The target is a YdeI/OmpD-associated family protein from bacteria, and the sequence shown may be one domain of it. Target: MSADPSGLRRPRHPIPDFVMTALNERGLMKAYKARPAYQQNDYIGWINQAKRQETREKRLRQMLDELEAGGVYMNMKHPASERA

The site lies mostly on helices, with a loop at Gly27 and another at Arg52. It mixes charges: Glu25, Glu54 and Glu57 are acidic, while Arg26, Lys30, Lys58 and Arg61 are basic. Phe18 and Met29 add nonpolar surface, and Asn24 sits among them as a neutral polar residue.

The binder is an antibody Fv. Its residues carry the prefix H: for the heavy chain or L: for the light chain; residues without a prefix belong to the target. Numbering simply runs along each chain, not by an antibody scheme. Starting design: VH: DVQLQESGPSLVKPSQTLSLTCSVTGDSVSSNLSSWIRKFPGNRLEYMGYVTDEGDTYYNPSLKSRISITRDTSKNQYYLDLNSVTTEDTATYYCANNRGRYWGQGTLVTVSA VL: DIVLTQSPATLSVTPGNSVSLSCRASQSFSYLLHWYQQKSHESPRLLIKYLDERASGIPSRFRGRGRGTRFRLSINSVETEDFGMYFCQQIFQSHRTFGGGTKLEIK

Here is the predicted structure of the unmutated complex.
């Protein structure tokens, strides 16, 4: 989804199936794609870093809640993503 | 309010393509995740796949070589095509969306020679 | 593929009593599980989404819980309108699967 014009960018984390499915099920894929590319990549990296599936899904739920609420990134204010 | 209604043939011959339409009223296919689910004789449910509000599709891997889910936003409809059917595809077919989880009433499709 | 095994296949209960329906997954996951009710000659109805969130209009007597491979739907003080089929569904994989169902019937 990121519009990267060169190969000089950091490696992208592929979206795991359970994350993609959850984004679609909650109707949040558009909100996810509207986030800056670094946020998209960092969310996925953060979810994947967890060793336990329970923790990966807890992090997924946090990402989904932040996307639904808007204006928040990793528990920090992000005014640019505020929803109407 | 929101209604989904399946339509299409009730009888299809083996090796043909099963084609169904889901007509949606009270909401828009362009703002919903649109799904097909089927229920086999014996009450087993199978999730077949979906098309997103952006037109992306995701299919059950066991069906991915035979299934196509498409939509026509101008008619507020979405479609199921299942190729090369066999008698094992006999089932009640439901359309459903993720918003409020509305389901159609279901349509029985029998695959028989 | 994640196989969901529901037990018992049939559960007979007198109205007013409480029951617990089991859904066991072949692979571990956390909260990405839904529960549906299907009464005779009706389409399925979403009861519980994301493990423990009741869908709109669902009475508080329905509760979901679980973790790992073991999930349960509880119905406190069963009412006559509750009889029918109950299915769990995992949405952890894109290959979403349903359990085989539990029939709740009057004792």
């Amino acid at each position: 989804m990121s519009a990267d014009p060169s190969g000089l960018r950091r490696p992208r984390h592929p979206i795991p199936d359970f994350v993609m499915t959850a984004l679609n099920e909650r109707g949040l894929m558009k909100a996810y794609k509207a986030r800056p590319a670094y946020q998209q990549n960092d969310y996925i990296g953060w979810i994947n870093q967890a060793k336990r599936q329970e923790t990966r899904e807890k992090r997924l739920r946090q990402m989904l809640d932040e996307l639904e609420a808007g204006g928040v990134y990793m528990n920090m204010k992000h005014p640019a993503s505020e929803r109407a | 309010d929101v209604q989904l209604q399946e339509s299409g043939p009730s009888l299809v011959k083996p090796s043909q393509t099963l084609s169904l339409t889901c007509s949606v009223t009270g909401d828009s296919v362009s703002s919903n995740l649109s799904s097909w689910i089927r229920k086999f004789p014996g009450n087993r449910l199978e999730y077949m796949g979906y098309v997103t509000d952006e037109g992306d599709t995701y299919y059950n891997p066991s069906l991915k070589s035979r299934i196509s889910i498409t939509r026509d936003t101008s008619k507020n409809q979405y479609y199921l095509d299942l190729n090369s059917v066999t008698t094992e595809d006999t089932a009640t077919y439901y359309c459903a969306n993720n918003r409020g989880r509305y389901w159609g009433q279901g349509t029985l499709v029998t695959v028989s020679a | 593929d994640i196989v969901l095994t529901q037990s018992p296949a049939t559960l007979s209960v007198t109205p007013g009593n409480s029951v617990s329906l089991s859904c066991r997954a072949s692979q571990s996951f956390s909260y990405l599980l839904h529960w549906y009710q299907q009464k005779s000659h009706e389409s399925p109805r979403l009861l519980i989404k994301y493990l423990d969130e009741r869908a709109s209009g669902i009475p508080s007597r329905f509760r979901g819980r679980g973790r790992g491979t073991r999930f349960r739907l509880s119905i406190n003080s069963v009412e006559t309108e509750d009889f029918g089929m109950y299915f769990c569904q995992q949405i952890f994989q894109s290959h979403r699967t349903f359990g085989g169902g539990t029939k709740l019937e009057i004792k």

Everything said here about structure and binding is computed, not measured. Each step tests swaps on the working design, which is the best one so far.

Step 1 tries H:L33R + L:F29L + L:E53Q. H:Leu33, in CDR-H1, packs against Asn24. L:Phe29, in CDR-L1, only grazes Gln53 and Glu57, and L:Glu53, in CDR-L2, forms a salt bridge with Arg61. What happens to binding?

Prediction: Affinity decreases sharply, so the working design stays as it is. The model finds no reliable placement for the new side chains. One likely contributor is that neutral Gln cannot replace the salt bridge to Arg61, though three swaps arrive together.

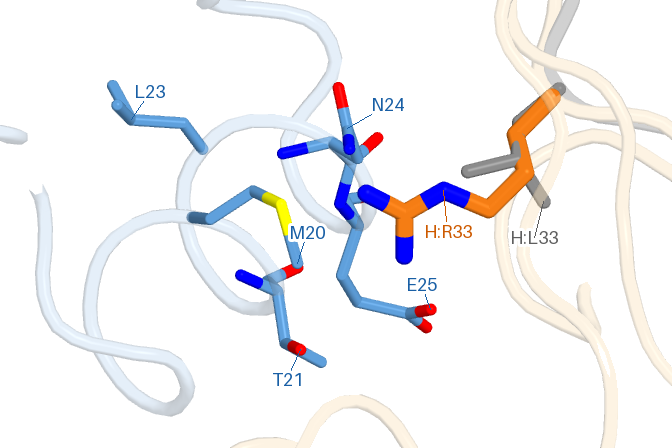
Close-up of H:L33R laid onto the earlier design's pose, with the target's Met20, Thr21, Leu23, Asn24 and Glu25; the old side chain is gray, the new one orange and the target residues blue. Throughout, dashed lines are the polar contacts of just the one model drawn; some don't hold up in repeat predictions, and the text doesn't count them.

Step 2 tries L:S30V + L:F92Y. L:Ser30, in CDR-L1, packs on Glu57 and bonds to it through its backbone. L:Phe92, in CDR-L3, packs on Phe18, Gln53 and Glu57. Does the pair help or hurt?

Prediction: The variant is expected to be a weaker binder and is not carried forward. L:Val30 keeps the backbone bond and also reaches Gln53 and Glu54, while L:Tyr92 still packs on Phe18 and Gln53 but no longer on Glu57. Perhaps the added hydroxyl is less suited to the nonpolar Phe18, but a few contacts appear elsewhere and the drop is not clearly explained.

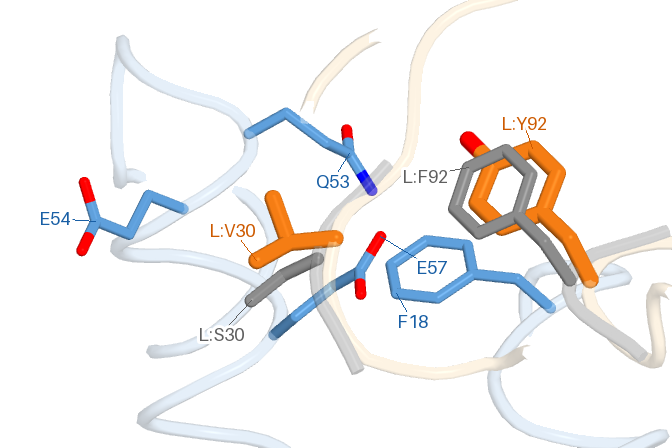
Close-up of L:F92Y and L:S30V, with the target's Phe18, Gln53, Glu54 and Glu57.

Step 3 tries L:H95F + L:R96Y, neighbors in CDR-L3. L:His95 has no steady target contact. L:Arg96 forms a salt bridge with Glu25, and its side chain also bonds to the backbone of Thr21. How does the new pair fare?

Prediction: It is predicted to bind worse, and the working design is unchanged. Neither new side chain gets a dependable pose, so there are no contacts with which to explain the result or to separate the two swaps.

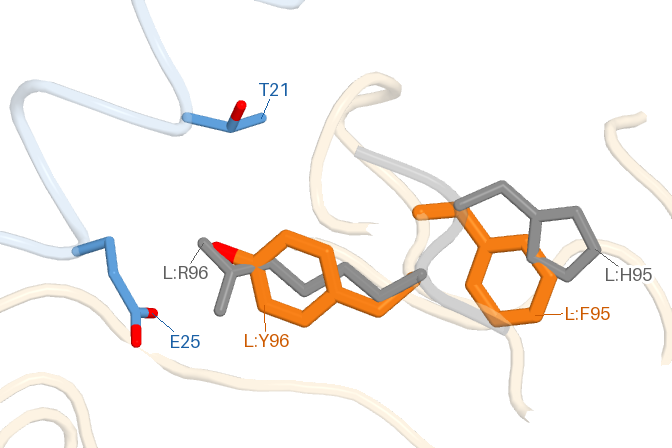
Close-up of L:R96Y and L:H95F, with the target's Thr21 and Glu25.

Step 4 tries H:E54T + L:S30R. H:Glu54, in CDR-H2, forms a salt bridge with Lys33. L:Ser30 still packs on Glu57 and holds its backbone bond there. What is the effect of changing both?

Prediction: The modelled interaction gets stronger, and both swaps join the working design. H:Thr54 packs on Met29 and Lys30, and its neighbor H:Asp53 now packs on Gly27 and bonds to the backbone of Met29. L:Arg30 packs on Glu54 and keeps the backbone bond to Glu57. A plausible reason is the opposite charge of L:Arg30 and Glu54, but the pair is not separated here.

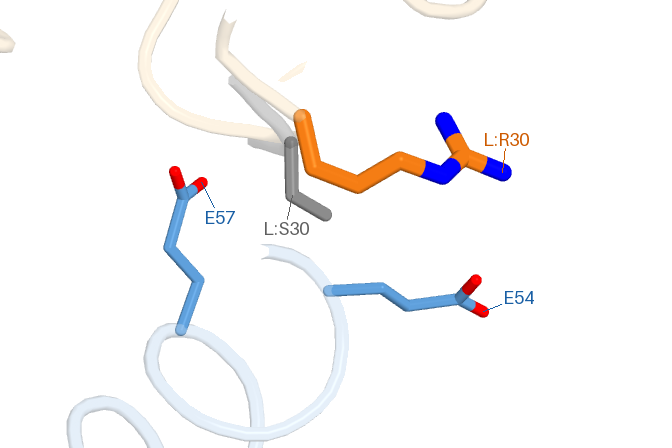
Close-up of L:S30R, with the target's Glu54 and Glu57.

Step 5 tries H:T54E + L:L51V. H:Thr54 packs on Met29 and Lys30; L:Leu51, in CDR-L2, makes no steady contact with the target. What does this combination do?

Prediction: It is predicted to bind much more weakly, so H:Thr54 and L:Leu51 remain. No trustworthy pose emerges for either replacement. Glu is larger than Thr and charged, which may disturb the fit beside Met29, though the second swap clouds the reading.

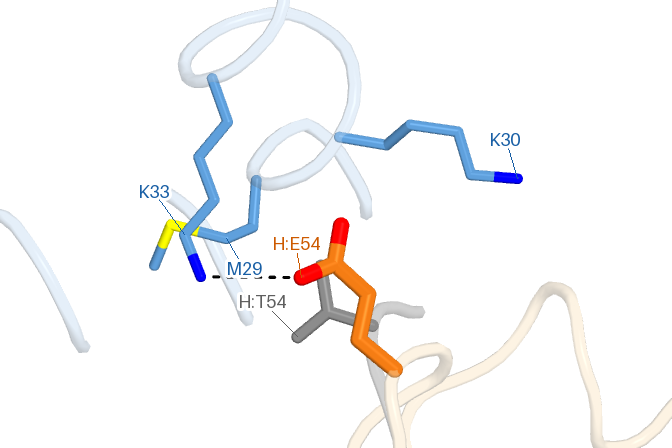
Close-up of H:T54E, with the target's Met29, Lys30 and Lys33.

Step 6 tries L:Y31L + L:S94F. L:Tyr31, in CDR-L1, bonds to Glu54, packs on Glu54, Glu57 and Lys58, and adds a backbone bond to Glu57. L:Ser94, in CDR-L3, bonds to Asp17 and Thr21 through both side chain and backbone. What follows?

Prediction: Predicted affinity decreases, and the swaps are dropped. The binder settles in a different pose, where L:Leu31 packs only on Lys58 and L:Phe94 packs on Val72, Asn75, Met76 and Lys77. Neither new side chain can form hydrogen bonds, which probably costs the polar contacts of the old pose.

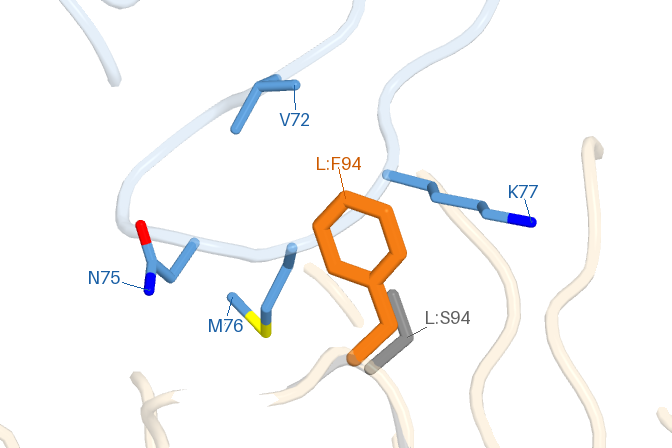
Close-up of L:S94F, the old binder laid onto the new pose, with the target's Val72, Asn75, Met76 and Lys77.

Step 7 tries H:R99Q + L:R30T + L:R96Y. H:Arg99, in CDR-H3, packs on Arg26 and forms a salt bridge with Glu68. L:Arg30 packs on Glu54 and has its backbone bond to Glu57. L:Arg96 packs on Glu25 and bonds to the backbone of Thr21. Can the interface absorb all three?

Prediction: The variant is expected to be a far weaker binder, and the working design stands. The model offers no confident arrangement. Three positive charges leave a site rich in Glu, which may matter, but the swaps cannot be told apart.

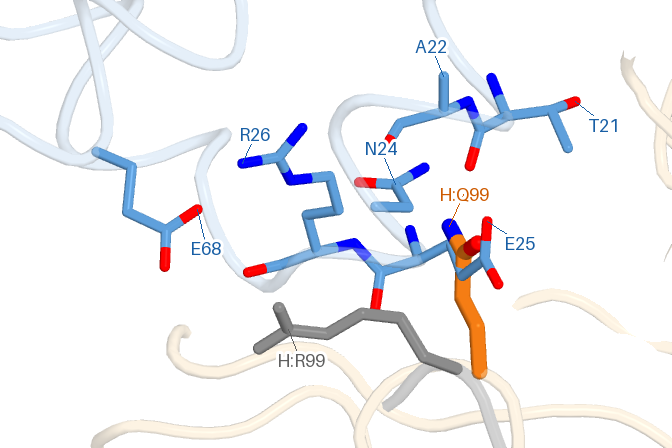
Close-up of H:R99Q laid onto the earlier design's pose, with the target's Thr21, Ala22, Asn24, Glu25, Arg26 and Glu68.

Step 8 tries H:D53E + L:Q93K. H:Asp53, in CDR-H2, packs on Gly27, Met29 and Lys30; its side chain bonds to the backbone of Met29 and Lys30, and its own backbone bonds to Lys30. L:Gln93, in CDR-L3, lightly brushes Asp17 and Thr21. What is the result?

Prediction: It is predicted to bind much worse, so neither swap is kept. No dependable pose is found. Glu keeps the charge of Asp but is longer, and that extra length may not fit this closely contacted spot.

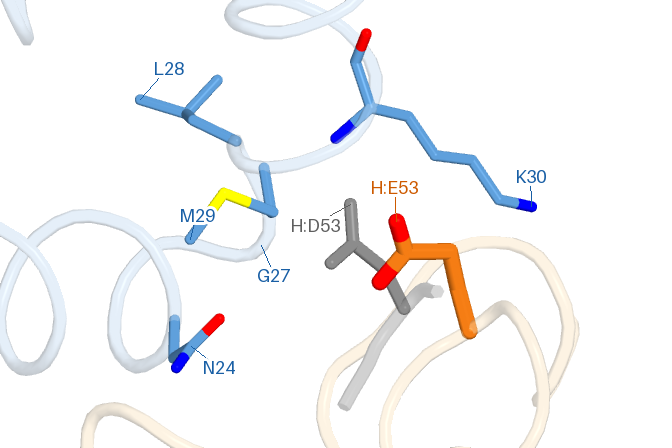
Close-up of H:D53E laid onto the earlier design's pose, with the target's Asn24, Gly27, Leu28, Met29 and Lys30.

Step 9 tries H:S30E + H:Y50K + L:L32R. H:Ser30, in CDR-H1, makes a backbone bond to Lys30. H:Tyr50, in CDR-H2, merely skims Asn24. L:Leu32, in CDR-L1, packs on Phe18 and Glu57 and bonds to Glu57 through its backbone. How does binding respond?

Prediction: The modelled interaction gets much weaker, and the earlier residues stay. The new side chains have no reliable placement. L:Arg32 brings charge to a place where Leu packs on nonpolar Phe18, a likely but unisolated cost.

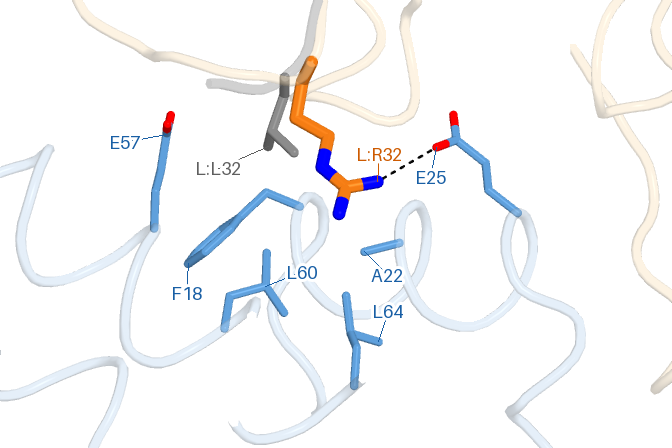
Close-up of L:L32R, with the target's Phe18, Ala22, Glu25, Glu57, Leu60 and Leu64.

Step 10 tries L:R30G + L:I91V. L:Arg30 packs on Glu54 and has a backbone bond to Glu57; L:Ile91, in CDR-L3, packs on Glu25. What do the two smaller residues do?

Prediction: Affinity falls a long way, and the pair is left out. L:Gly30 and L:Val91 make only marginal contact, and H:Asp53 loses its contacts with Gly27 and Met29. The smaller side chains offer less surface for packing, which may contribute, but the contacts do not show which swap matters more.

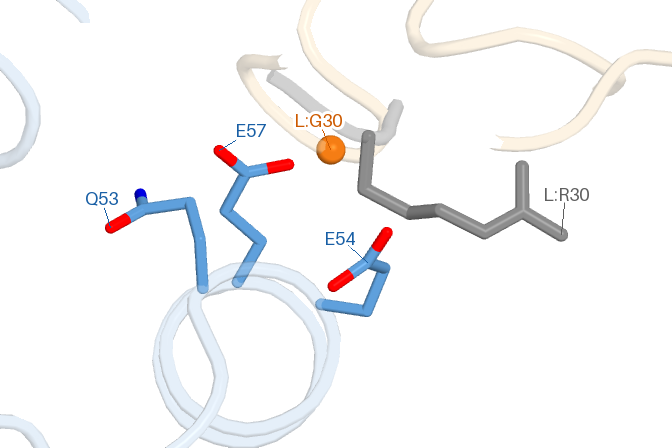
Close-up of L:R30G, with the target's Gln53, Glu54 and Glu57.

Step 11 tries H:T52D + L:F92K. H:Thr52, in CDR-H2, packs on Asn24, and L:Phe92 packs on Phe18 and Gln53. Is the exchange favorable?

Prediction: It is predicted to bind more weakly, and the working design holds. The pose changes: H:Asp52 packs on His78, and L:Lys92 just touches Asn75. Lys has no aromatic ring to pack on Phe18, which probably contributes to the loss.

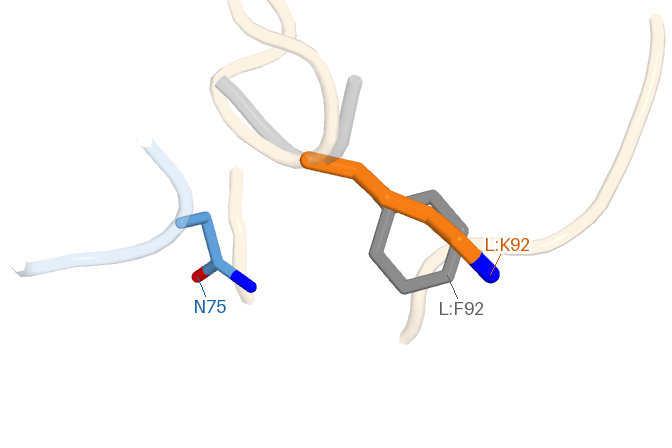
Close-up of L:F92K, the old binder laid onto the new pose, with the target's Asn75.

Step 12 tries H:T54E + L:R30T. H:Thr54 packs on Met29 and Lys30; L:Arg30 packs on Glu54 and has its backbone bond to Glu57. What does the double swap bring?

Prediction: Predicted affinity decreases, so both residues stay as they were. H:Glu54 gains a salt bridge with Lys33, while L:Thr30 retains the same listed contacts as Arg. Meanwhile H:Asp53 loses its contacts with Gly27 and Met29. The new salt bridge apparently does not repay that loss.

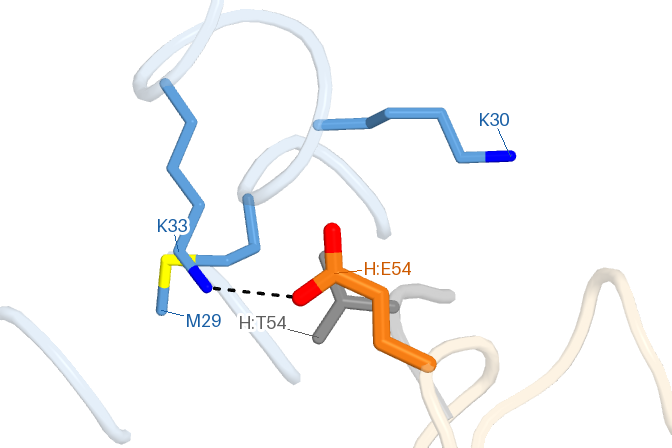
Close-up of H:T54E, with the target's Met29, Lys30 and Lys33.

Step 13 tries H:T52R + L:R30Y. H:Thr52 packs on Asn24, and L:Arg30 packs on Glu54 beside its backbone bond to Glu57. What becomes of the interface?

Prediction: The variant is expected to be a much weaker binder and is set aside. The model cannot place it with confidence. Arg is far bulkier than Thr, so crowding near Asn24 is one possibility, with the light-chain swap equally unresolved.

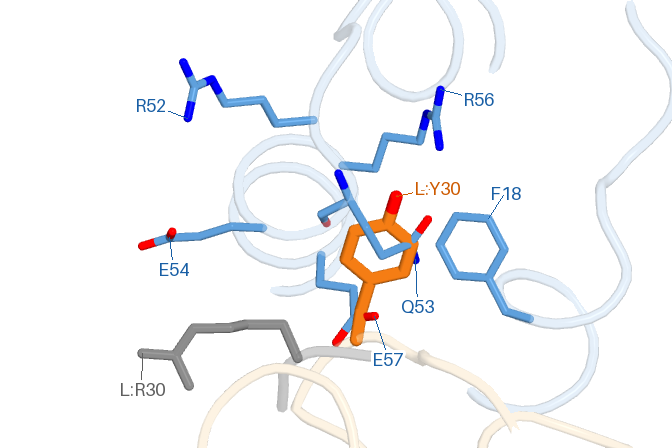
Close-up of L:R30Y laid onto the earlier design's pose, with the target's Phe18, Arg52, Gln53, Glu54, Arg56 and Glu57.

Step 14 tries H:R99G + L:R30G + L:R96F. H:Arg99 packs on Arg26 and pairs with Glu68; L:Arg30 packs on Glu54 and bonds to Glu57 by its backbone; L:Arg96 packs on Glu25 and bonds to the backbone of Thr21. How does the triple swap score against the working design?

Prediction: It is predicted to bind better, and all three swaps are adopted. L:Phe96 packs on Thr21 and Glu25, while the two Gly residues make only glancing contact. Several polar contacts disappear, so the contact list does not explain the gain; packing by the aromatic L:Phe96 is one candidate.

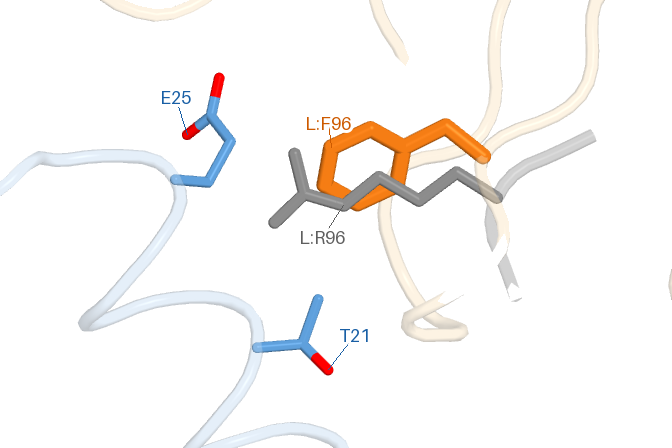
Close-up of L:R96F, with the target's Thr21 and Glu25.

Step 15 tries H:N32Y + L:Y31D + L:H34Y. H:Asn32, in CDR-H1, lightly touches Glu25, Arg26 and Gly27. L:Tyr31 packs on Glu54 and Lys58 and bonds to Glu57 through its backbone. L:His34, in CDR-L1, bonds to Glu25. What is the outcome?

Prediction: Binding is predicted to be far worse, and none of the three is retained. No credible pose appears. L:Asp31 would put a negative charge near Glu54 and Glu57, a likely source of repulsion, though not the only change.

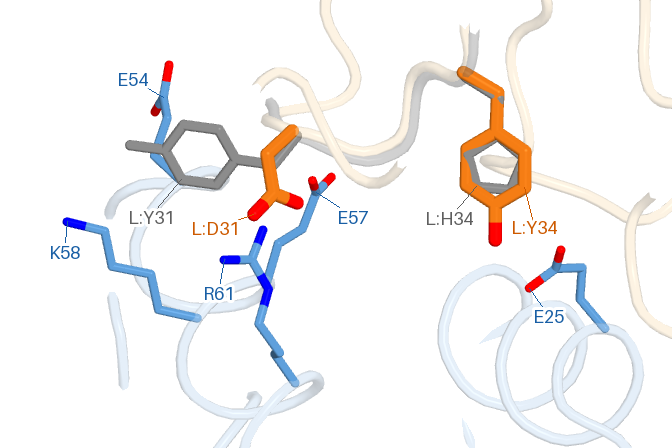
Close-up of L:Y31D and L:H34Y laid onto the earlier design's pose, with the target's Glu25, Glu54, Glu57, Lys58 and Arg61.

Step 16 tries H:Y50F + L:Y50K + L:D52E. H:Tyr50 now has no steady target contact. L:Tyr50, in CDR-L2, bonds to Glu25, packs on Arg26 and makes a backbone bond to Arg61, which L:Asp52 barely meets. Where does this lead?

Prediction: The modelled interaction gets far weaker, and the working design is kept. Again the placement is unreliable. L:Lys50 adds positive charge near Arg26 and Arg61, which probably repels them, although the other swaps may share the blame.

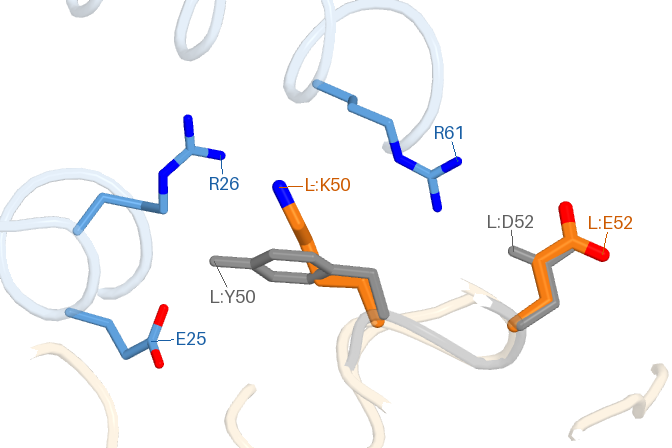
Close-up of L:Y50K and L:D52E laid onto the earlier design's pose, with the target's Glu25, Arg26 and Arg61.

Step 17 tries L:L51V + L:I91V. L:Leu51 has no steady target contact, and L:Ile91 packs on Glu25. Does trimming both side chains change anything?

Prediction: Predicted affinity increases, and both swaps enter the working design. L:Val91 still packs on Glu25, and L:Val51 still has no steady contact. L:Tyr50 now packs on Arg61 but gives up its bond to Glu25 and its packing on Arg26. These mixed changes do not account for the gain.

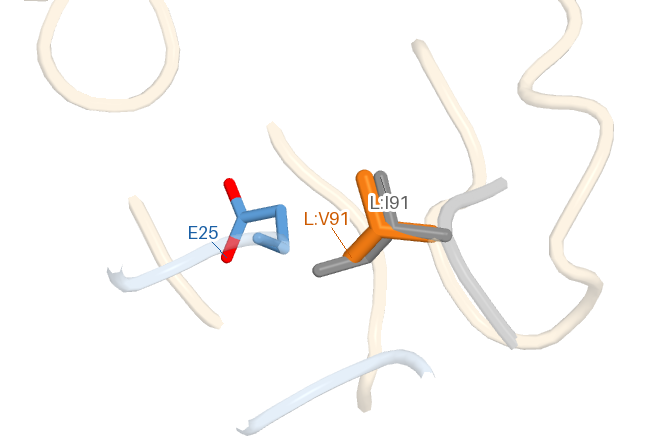
Close-up of L:I91V, with the target's Glu25.

Step 18 tries H:D53W + L:Y31R + L:Y50K. H:Asp53 packs on Gly27, Met29 and Lys30 and bonds to the backbone of the last two. L:Tyr31 packs on Glu54 and Lys58, with a backbone bond to Glu57. L:Tyr50 bonds to Arg26 and packs on Arg61. What is the verdict?

Prediction: It is expected to be a much weaker binder, so the swaps are rejected. The model gives no secure pose. Bulky, uncharged Trp cannot stand in for the small acidic Asp, a plausible reason that the other two swaps keep uncertain.

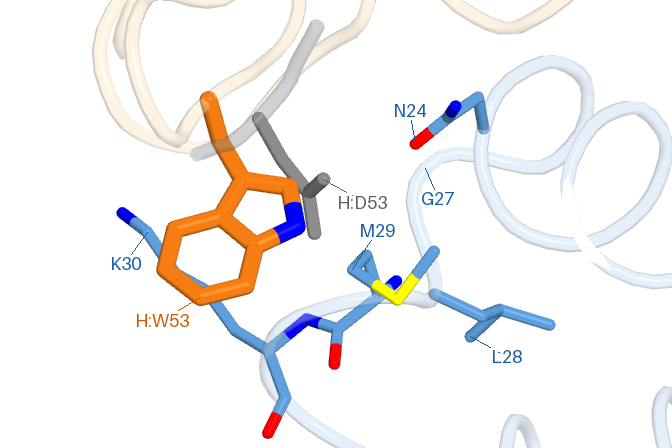
Close-up of H:D53W laid onto the earlier design's pose, with the target's Asn24, Gly27, Leu28, Met29 and Lys30.

The best design overall is the one reached at step 17. It differs from the start by H:E54T, H:R99G, L:S30G, L:L51V, L:I91V and L:R96F, and is predicted to bind much more tightly than the start. Final design: VH: DVQLQESGPSLVKPSQTLSLTCSVTGDSVSSNLSSWIRKFPGNRLEYMGYVTDTGDTYYNPSLKSRISITRDTSKNQYYLDLNSVTTEDTATYYCANNGGRYWGQGTLVTVSA VL: DIVLTQSPATLSVTPGNSVSLSCRASQSFGYLLHWYQQKSHESPRLLIKYVDERASGIPSRFRGRGRGTRFRLSINSVETEDFGMYFCQQVFQSHFTFGGGTKLEIK

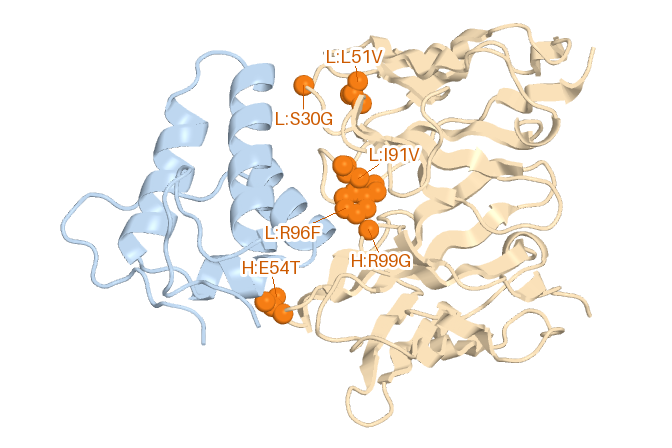
The whole final complex, with the target pale blue, the binder pale orange and the side chains that differ from the start as orange spheres.

What does this target want from a binder? On the heavy chain, the predictions favor a short acid at H:53, where Asp meets Met29 and Lys30; the sets carrying Glu or Trp there both lose heavily. Beside it, small Thr at H:54 is favored over Glu, which appears in two losing sets even though it can pair with Lys33. Thr also remains at H:52 near Asn24, since sets with Asp or Arg there do worse.

On the light chain, Tyr31 is worth keeping beside Glu54 and Lys58: Leu, Asp and Arg all occur in losing sets. Nonpolar Leu32 and aromatic Phe92 suit the area around Phe18, and Tyr50 is favored over Lys near Arg26 and Arg61. L:Glu53 offers a matching charge to Arg61. At L:96, Phe is part of a winning set while Tyr appears only in losing ones, though their companions differ.

Some positions depend on context. L:Gly30 and L:Val91 lose together at step 10, yet each later belongs to a winning set, so neither is good or bad by itself. The predictions advise against added positive charge near Arg26 and Arg61, added negative charge near Glu54 and Glu57, and bulk at H:52 or H:53. Because every step combines swaps, these remain leanings rather than isolated effects.